The site on this target, a STAS domain-containing protein from Mycolicibacterium, poses a mixed chemical problem. Its helices expose leucine, valine, isoleucine and alanine, bordered by polar and charged groups. A binder has to cover the oily surface while giving the polar rim suitable partners.

Target sequence: MQEKNTAPIRFNSTHIGVRRALVDTSVISIQGQLCRPTTTSVWRTVEAELRRAPDSVALDLSDVTDIDAAGLSVLVSTAIRAGESDISFCLVGACEGAVGAALAQANLTDLFEIVPAATAP

Starting design, an 89-residue minibinder: RRRRRRRQFIRFLEKLLRLFKKFPEKVLKFFNGDVSPSDFPSPIERFWMDFLFDFFPRGGSGPSPEDYFDDIERRLDDLLERWRRRRRR

Folding the sequences together gives this model.
Amino acid sequence: MQEKNTAPIRFNSTHIGVRRALVDTSVISIQGQLCRPTTTSVWRTVEAELRRAPDSVALDLSDVTDIDAAGLSVLVSTAIRAGESDISFCLVGACEGAVGAALAQANLTDLFEIVPAATAP
Amino acid sequence: RRRRRRRQFIRFLEKLLRLFKKFPEKVLKFFNGDVSPSDFPSPIERFWMDFLFDFFPRGGSGPSPEDYFDDIERRLDDLLERWRRRRRR
């Protein structure tokens, strides 16, 4: 009866990085899944950066491998919250891959300012 | 700069509100309990169901589902009107 504390194997893993280009720009990178099980941690990170009131925030989605409707909801909610706070918002690398396909299927592509993915060194 | 951000946000809100208004009846029926999640097969419909659930979660003792829908639309309209007024001098 000692198997109650089984650590879950991470099938819904997401890695979130924040980098700040100069004082006035934040880039939040998301790698892996942007789906319902992982959206709470993504949203907490996004909200914390928006509270810093940078001039702009970018979500770098270039390495997102899977996204569902809850993930799309986070993108829309971030754009709303940033706009309410007078913070510029864009998506990076969202025209291709899983994110690009999901945006197109949901007819949401035109809601966002999307910039090309940064060229990896 | 600030004027560019404001114009972009106004356009974003206009597009979002237009998309929201395209599916009000089926989404309202879901919040009233008249349809189930299996009745939302298209990705667009499922996005709206999940977006409204995550962005404006239903309360167990809160107002009726129609009140949630009206509140979301009112909040979007209020945001849009507030930002449109900022352009007037």

All structures and outcomes here come from computation, and none from experiment. The binder's first two helices supply most of the starting interface. Swapped residues always belong to the binder, and the partners they touch belong to the target. Each step is built on, and compared with, the best design so far.

## Step 1: Helix 2 and a loop

In Ser36Pro/Asp39Ala/Pro43Leu/Phe55Val, the two loop residues have no lasting target contact, while Pro43 rests on Gln105 and Phe55 on Ser77 and Ile80. With these swaps, the binder is predicted to bind much as before. Leu43 reaches a wider patch, including Ala69, Leu72 and Ala106, but Val55 only grazes the target. Gains and losses may cancel, and the starting design stays.

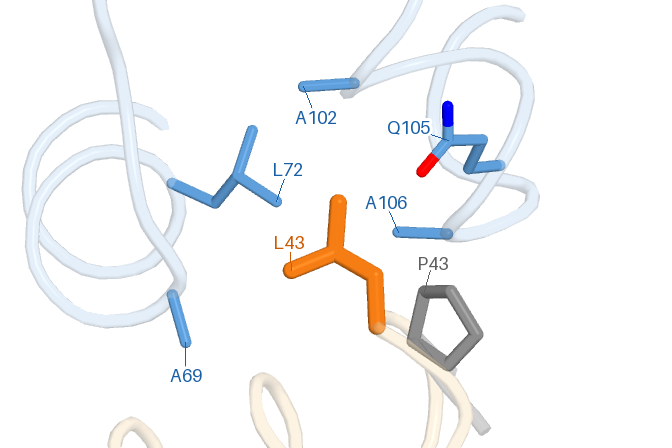
Pro43Leu beside the target's Ala69, Leu72, Gln105 and Ala106, with the old side chain gray, the new one orange and target residues blue. Only one of the repeated predictions is pictured each time, with dashes for its possible hydrogen bonds; the discussion ignores those that don't recur across predictions.

## Step 2: Across both helices

Arg5Lys/Leu19Ala/Phe51Met/Phe55Tyr changes an arginine bonded to Asp86 and Ser88, a leucine against Leu111, and phenylalanines covering Ser73, Val76, Ser77 and Ile80. The modelled interaction is essentially undisturbed, and the swaps are dropped. Lys5 pairs with the target's Asp55, and Ala19 loses contact. Met51 keeps Ser73 and Val76, and Tyr55 keeps Ile80, suggesting that similar bulk can substitute.

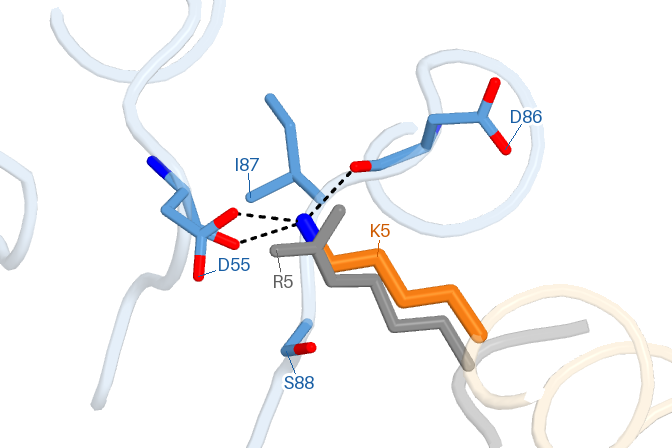
Arg5Lys near the target's Asp55, Asp86 and Ser88.

## Step 3: Position 54

Asp54His replaces an acid that forms a salt bridge with the target's Arg36. If you make this swap, predicted binding stays put. His54 merely brushes Ser73 and Ser77, so the bridge appears dispensable. Asp54 is retained.

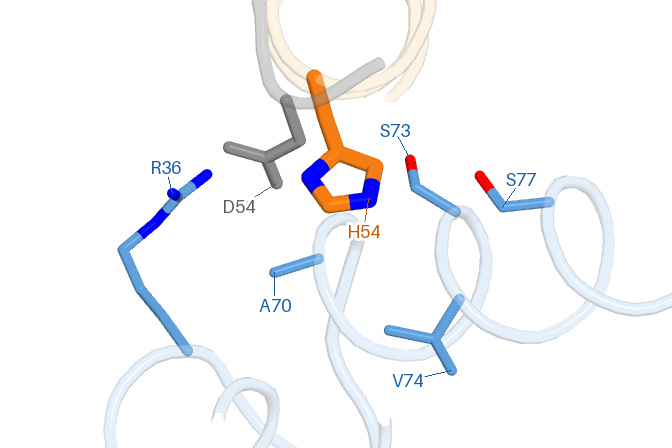
Asp54His with the target's Arg36, Ser73 and Ser77.

## Step 4: Charges and a ring

Arg5Leu/Phe12Leu/Asp50Trp/Asp54Tyr removes the arginine paired with Asp86, both acids paired with Arg36, and a ring lying across Ala79, Ile80 and Leu111. With these swaps, the binder is expected to bind far less avidly. No reliable complex emerges, so the blame cannot be divided, and all are discarded.

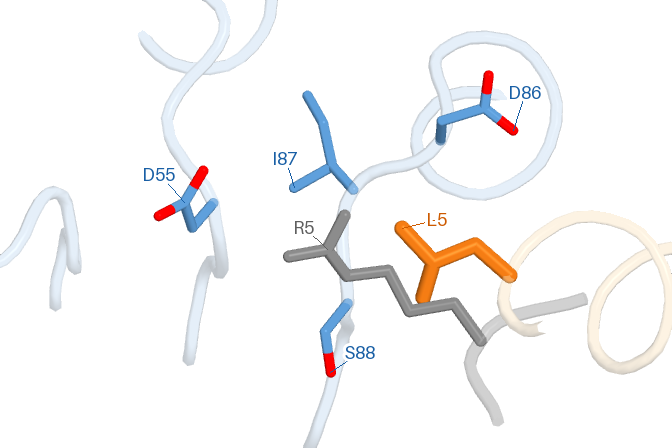
Arg5Leu near the target's Asp55, Asp86 and Ser88.

## Step 5: Position 55

Phe55Val, now alone, shrinks the side chain covering Ser77 and Ile80. The computed interaction holds about steady. Val55 touches Ser73 instead, and the binder's Trp48 picks up Ala106 and Leu108, perhaps compensating. The ring seems optional, but it stays.

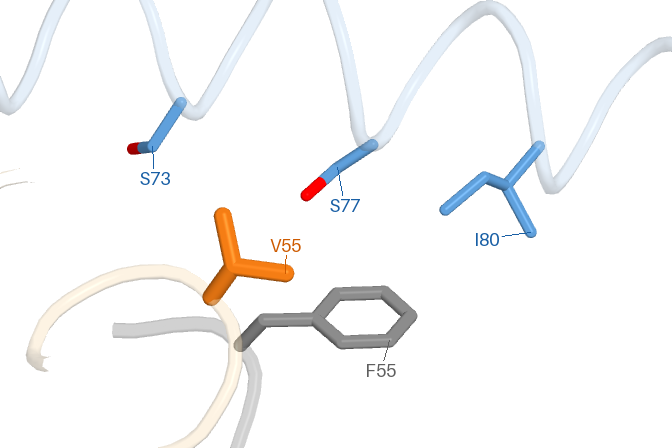
Phe55Val with the target's Ser73, Ser77 and Ile80.

## Step 6: Around Ile80

In Phe12Ile/Leu16Lys/Pro43Ala/Phe55Leu, the original Phe12, Leu16 and Phe55 all meet Ile80, the first two also meet Leu111, and Pro43 meets Gln105. If you make these swaps, predicted binding drops steeply, and they are rejected. The binder's placement becomes uncertain. Lysine's charge on a hydrophobic patch is a plausible cause, though it is not isolated.

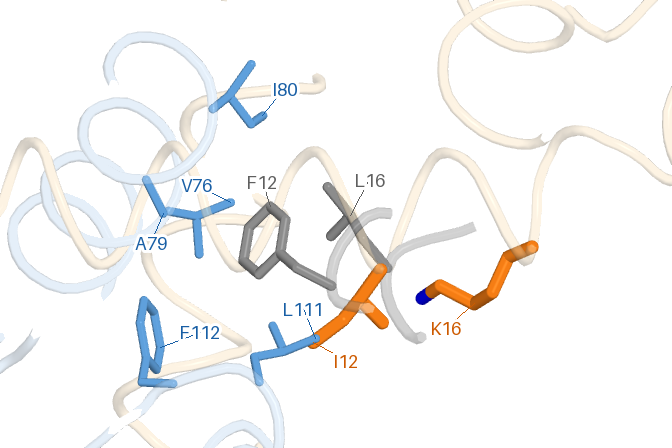
Phe12Ile/Leu16Lys, laid onto the earlier design's pose, with the target's Val76, Ile80 and Leu111.

## Step 7: The rings of helix 1

Phe9Ser/Phe12Asn/Ile44Thr/Asp54Leu replaces two rings that share Ile80, an isoleucine against Ala106 and Asn107, and an acid paired with Arg36. With these swaps, the binder is predicted to bind much more weakly, and no dependable pose remains. Smaller polar side chains probably leave the oily surface uncovered. None is kept.

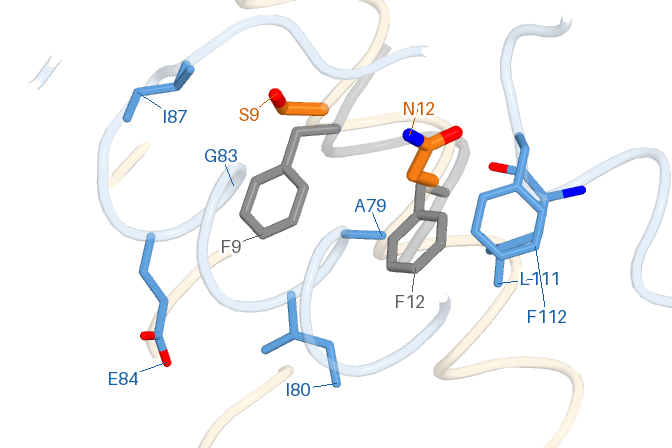
Phe9Ser/Phe12Asn near the target's Ala79, Ile80, Glu84 and Leu111.

## Step 8: Around Leu108

Leu19His/Ile44Val/Phe47Leu/Asp50Glu alters the contacts of Leu19 with Leu111, Ile44 with Ala106 and Asn107, Phe47 with Leu72, Val76 and Leu108, and Asp50 with Arg36 and Ala69. The predicted interaction is largely unaffected, and the set is left behind. His19 hydrogen-bonds to Asn107 and Asp110, while Glu50 loses the salt bridge. Val44 still meets Ala106 and Leu47 still meets Leu72, so smaller hydrophobes apparently suffice.

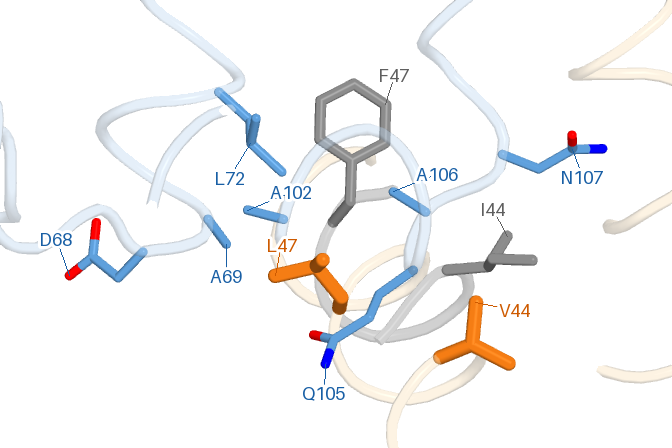
Ile44Val/Phe47Leu with the target's Ala69, Leu72, Gln105 and Ala106.

## Step 9: Position 51

Phe51Asn puts a small amide in place of the ring over Ser73 and Val76. If you make it, computed binding goes down, so Phe51 stays. Asn51 leaves both partners and touches Ala69. Since methionine held them in step 2, the likely need is nonpolar reach rather than aromaticity.

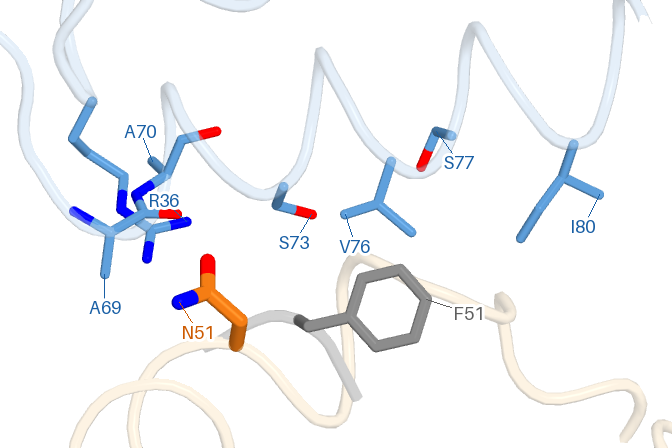
Phe51Asn with the target's Ala69, Ser73 and Val76.

## Step 10: Around Val76 and Asp86

Arg5Leu/Phe9Ile/Phe47Asp/Phe51Tyr changes the arginine at Asp86, a ring on Ile80, Gly83 and Glu84, and two rings sharing Val76. With these swaps, the binder is expected to hold far less tightly, and they are abandoned. No credible pose is found. An aspartate facing Leu72, Val76 and Leu108 would be costly to bury, but the other swaps may contribute.

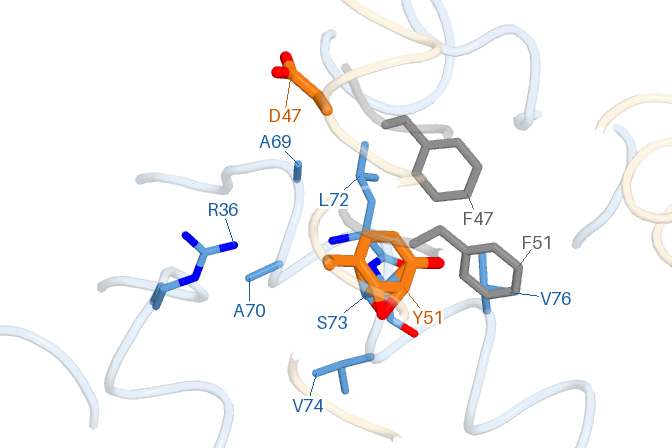
Phe47Asp/Phe51Tyr near the target's Leu72, Ser73 and Val76.

## Step 11: Position 19

Leu19Ala, by itself, trims a side chain resting on Leu111. The modelled interaction scarcely changes, and the swap is not adopted. Ala19 loses touch with the target, but the binder's Lys15 settles against Leu111, possibly filling in.

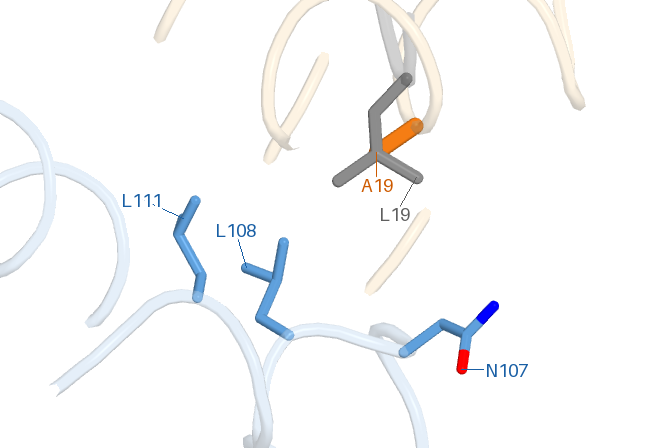
Leu19Ala with the target's Asn107, Leu108 and Leu111.

## Step 12: Position 50

Asp50Gln neutralizes and lengthens a residue that salt-bridges to Arg36 and touches Ala69. If you make this swap, predicted binding rises sharply, giving a new best design so far. Gln50 hydrogen-bonds to Arg36 and lies against both Ala69 and Ala70, while the binder's Asp54 gains a hydrogen bond to Ser73. A neutral amide may be cheaper to bury beside the alanines while still serving the arginine. Length alone seems insufficient, as the set containing glutamate in step 8 brought no gain.

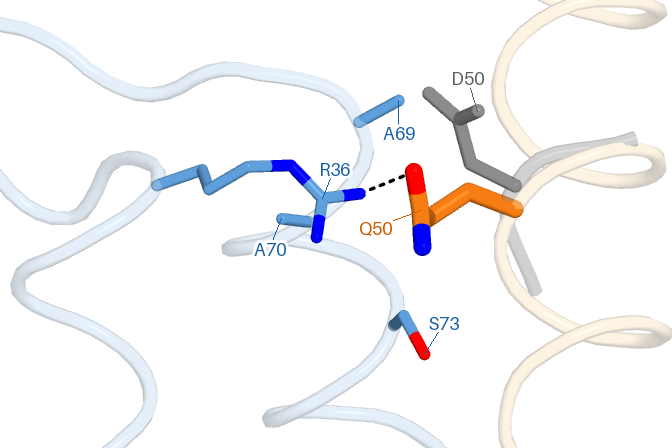
Asp50Gln with the target's Arg36, Ala69, Ala70 and Ser73.

## Step 13: Helices 2 and 3

On the Gln50 design, Pro43Gly/Ile44Glu/Phe55Val/Leu79Ala alters neighbours that cover Gln105 through Asn107, the ring on Ser77 and Ile80, and a leucine skimming Ile80 and Glu84. With these swaps, the binder is predicted to bind far less avidly, with no trustworthy pose, and they are dropped. Val55 was tolerated earlier, so suspicion falls mainly on the flexible glycine and charged glutamate.

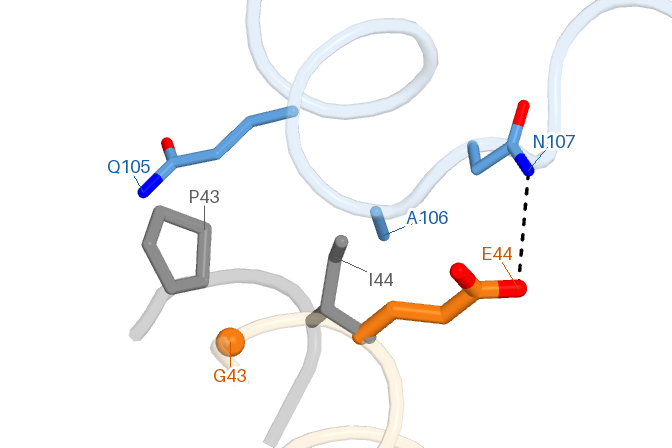
Pro43Gly/Ile44Glu near the target's Gln105, Ala106 and Asn107.

## Step 14: Position 44

Ile44Val takes one carbon from the side chain against Ala106 and Asn107. The computed interaction is about the same, and Ile44 remains. Valine gives up Asn107 but keeps Ala106, which may be the contact that matters.

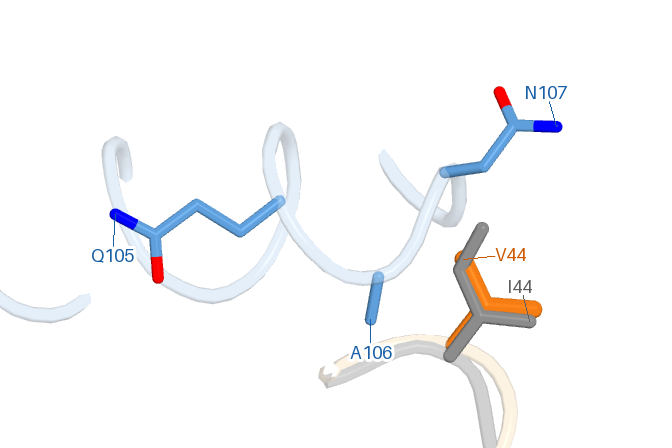
Ile44Val with the target's Gln105, Ala106 and Asn107.

## Step 15: The basic residues of helix 1

Arg2Leu/Arg5Tyr/Lys15Asn/Phe55Trp removes two arginines paired with Asp86 and a lysine bonded to the backbone of Asp110, and enlarges the ring on Ser77 and Ile80. If you make these swaps, predicted binding falls heavily, and the pose is no longer reliable. Lost positive charge opposite the acidic rim could explain this, as could crowding by tryptophan. The set is rejected.

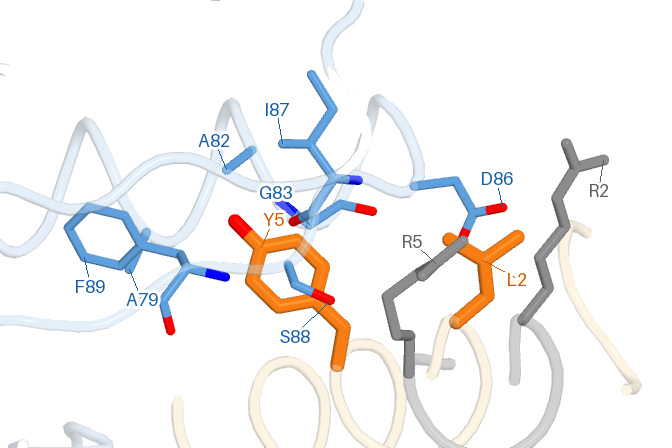
Arg2Leu/Arg5Tyr, laid onto the earlier design's pose, near the target's Asp86 and Ser88.

## Step 16: Three arginines and a glutamate

In Arg1Ser/Arg5Lys/Glu45Ser/Arg86Lys, only Arg5 starts with steady contacts, a salt bridge to Asp86 and packing against Ser88. With these swaps, the binder is expected to bind more avidly, and all are carried forward. Lys5 salt-bridges to the target's Asp55 and hydrogen-bonds to the backbones of Asp55 and Asp86, while the binder's Arg6 now pairs with Asp86. The other new residues stay clear. Better charge pairing may help, but Lys5 also appeared in step 2 without a net gain, so no single swap earns the credit.

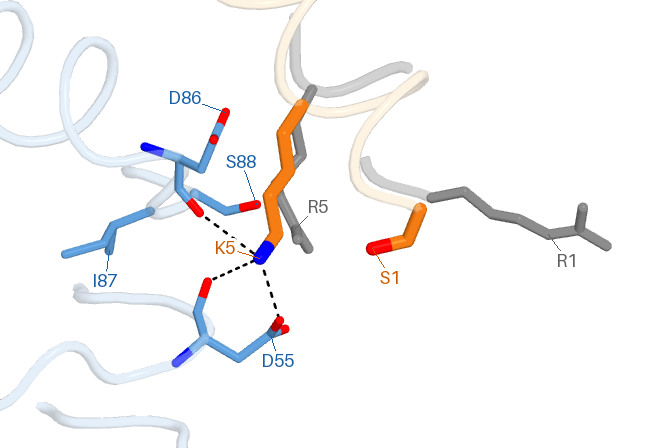
Arg1Ser/Arg5Lys with the target's Asp55, Asp86 and Ser88.

## Step 17: Position 43

Pro43Gly, alone, removes the ring resting on Gln105. Due to this swap, the predicted interaction is severely undermined, and Pro43 stays. Gly43 hardly reaches Gln105 or Ala106, and the binder's Leu19 slips off Leu111. Leucine was tolerated in step 1, so the cause is probably glycine's missing side chain or floppy backbone rather than a strict need for proline.

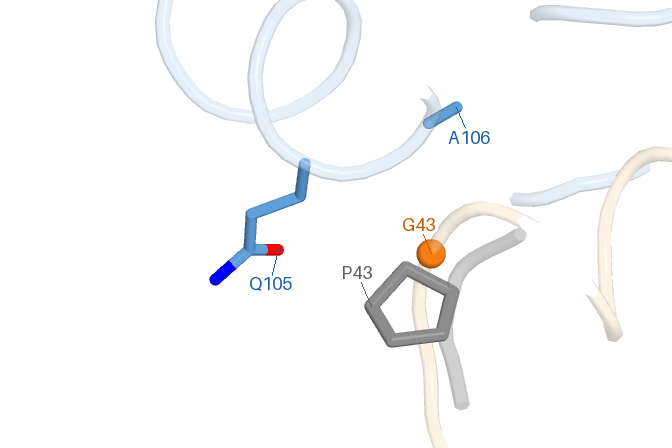
Pro43Gly with the target's Gln105 and Ala106.

## Step 18: Across all three helices

In Leu19Lys/Lys21Arg/Phe55Val/Trp83Ala, Leu19 touches Leu111, Lys21 has no steady partner, Phe55 covers Ser77, Ile80 and Arg81, and Trp83 meets Glu84 and Asp86. If you make these swaps, predicted binding stays about level, and they are not kept. Lys19 retains Leu111 and bonds to Asn107 and Asp110, and the binder's Lys86 pairs with the target's Asp86. These polar gains may offset the packing lost at Val55 and Ala83.

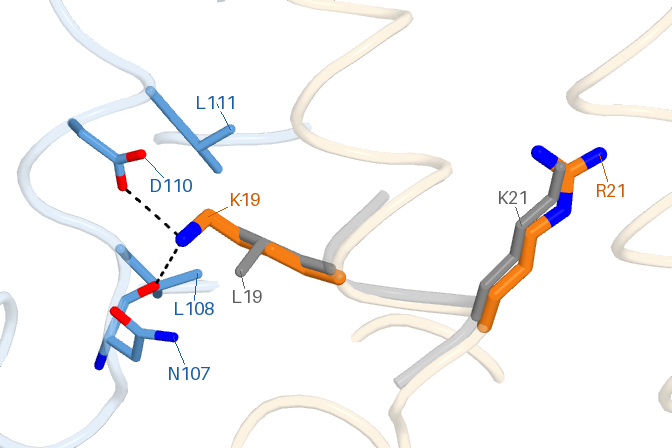
Leu19Lys/Lys21Arg with the target's Asn107, Asp110 and Leu111.

## What this target wants

The best design overall comes from step 16 and carries Arg1Ser/Arg5Lys/Glu45Ser/Asp50Gln/Arg86Lys. It has a confidently modelled interface and is predicted to bind far better than the start.

Final sequence: SRRRKRRQFIRFLEKLLRLFKKFPEKVLKFFNGDVSPSDFPSPISRFWMQFLFDFFPRGGSGPSPEDYFDDIERRLDDLLERWRRKRRR

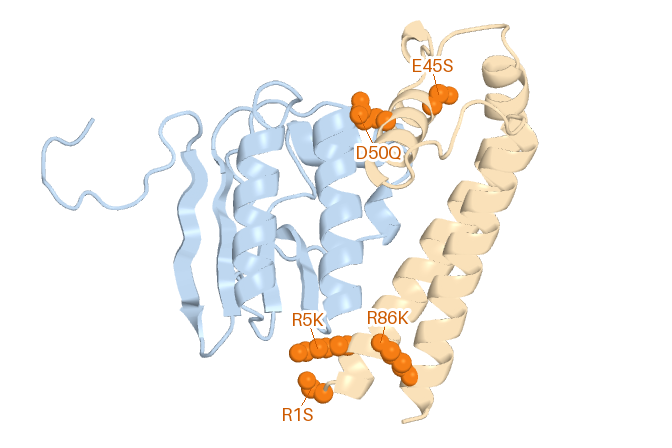
The final complex, with the target pale blue, the binder pale orange and side chains that differ from the start as orange spheres.

The predictions favor a hydrophobic core, with the binder's Phe9, Phe12, Leu16, Phe47 and Phe51 covering the target's Leu72, Val76, Ile80, Leu108 and Leu111. Position 51 prefers a large nonpolar side chain. Evidence for the others comes only from combined swaps, but every set placing a polar or charged residue there fares much worse. Beside the target's Gln105 and Ala106, the predictions favor proline or leucine at binder position 43 and isoleucine or valine at 44.

At the rim, the clearest preference is glutamine at binder position 50, facing the target's Arg36, Ala69 and Ala70. Basic residues early in helix 1 appear to suit the target's Asp55 and Asp86. Binder positions 19, 54 and 55 are more forgiving. The predictions argue against glycine at 43, polar groups in the core, and stripping positive charge from opposite the acidic rim.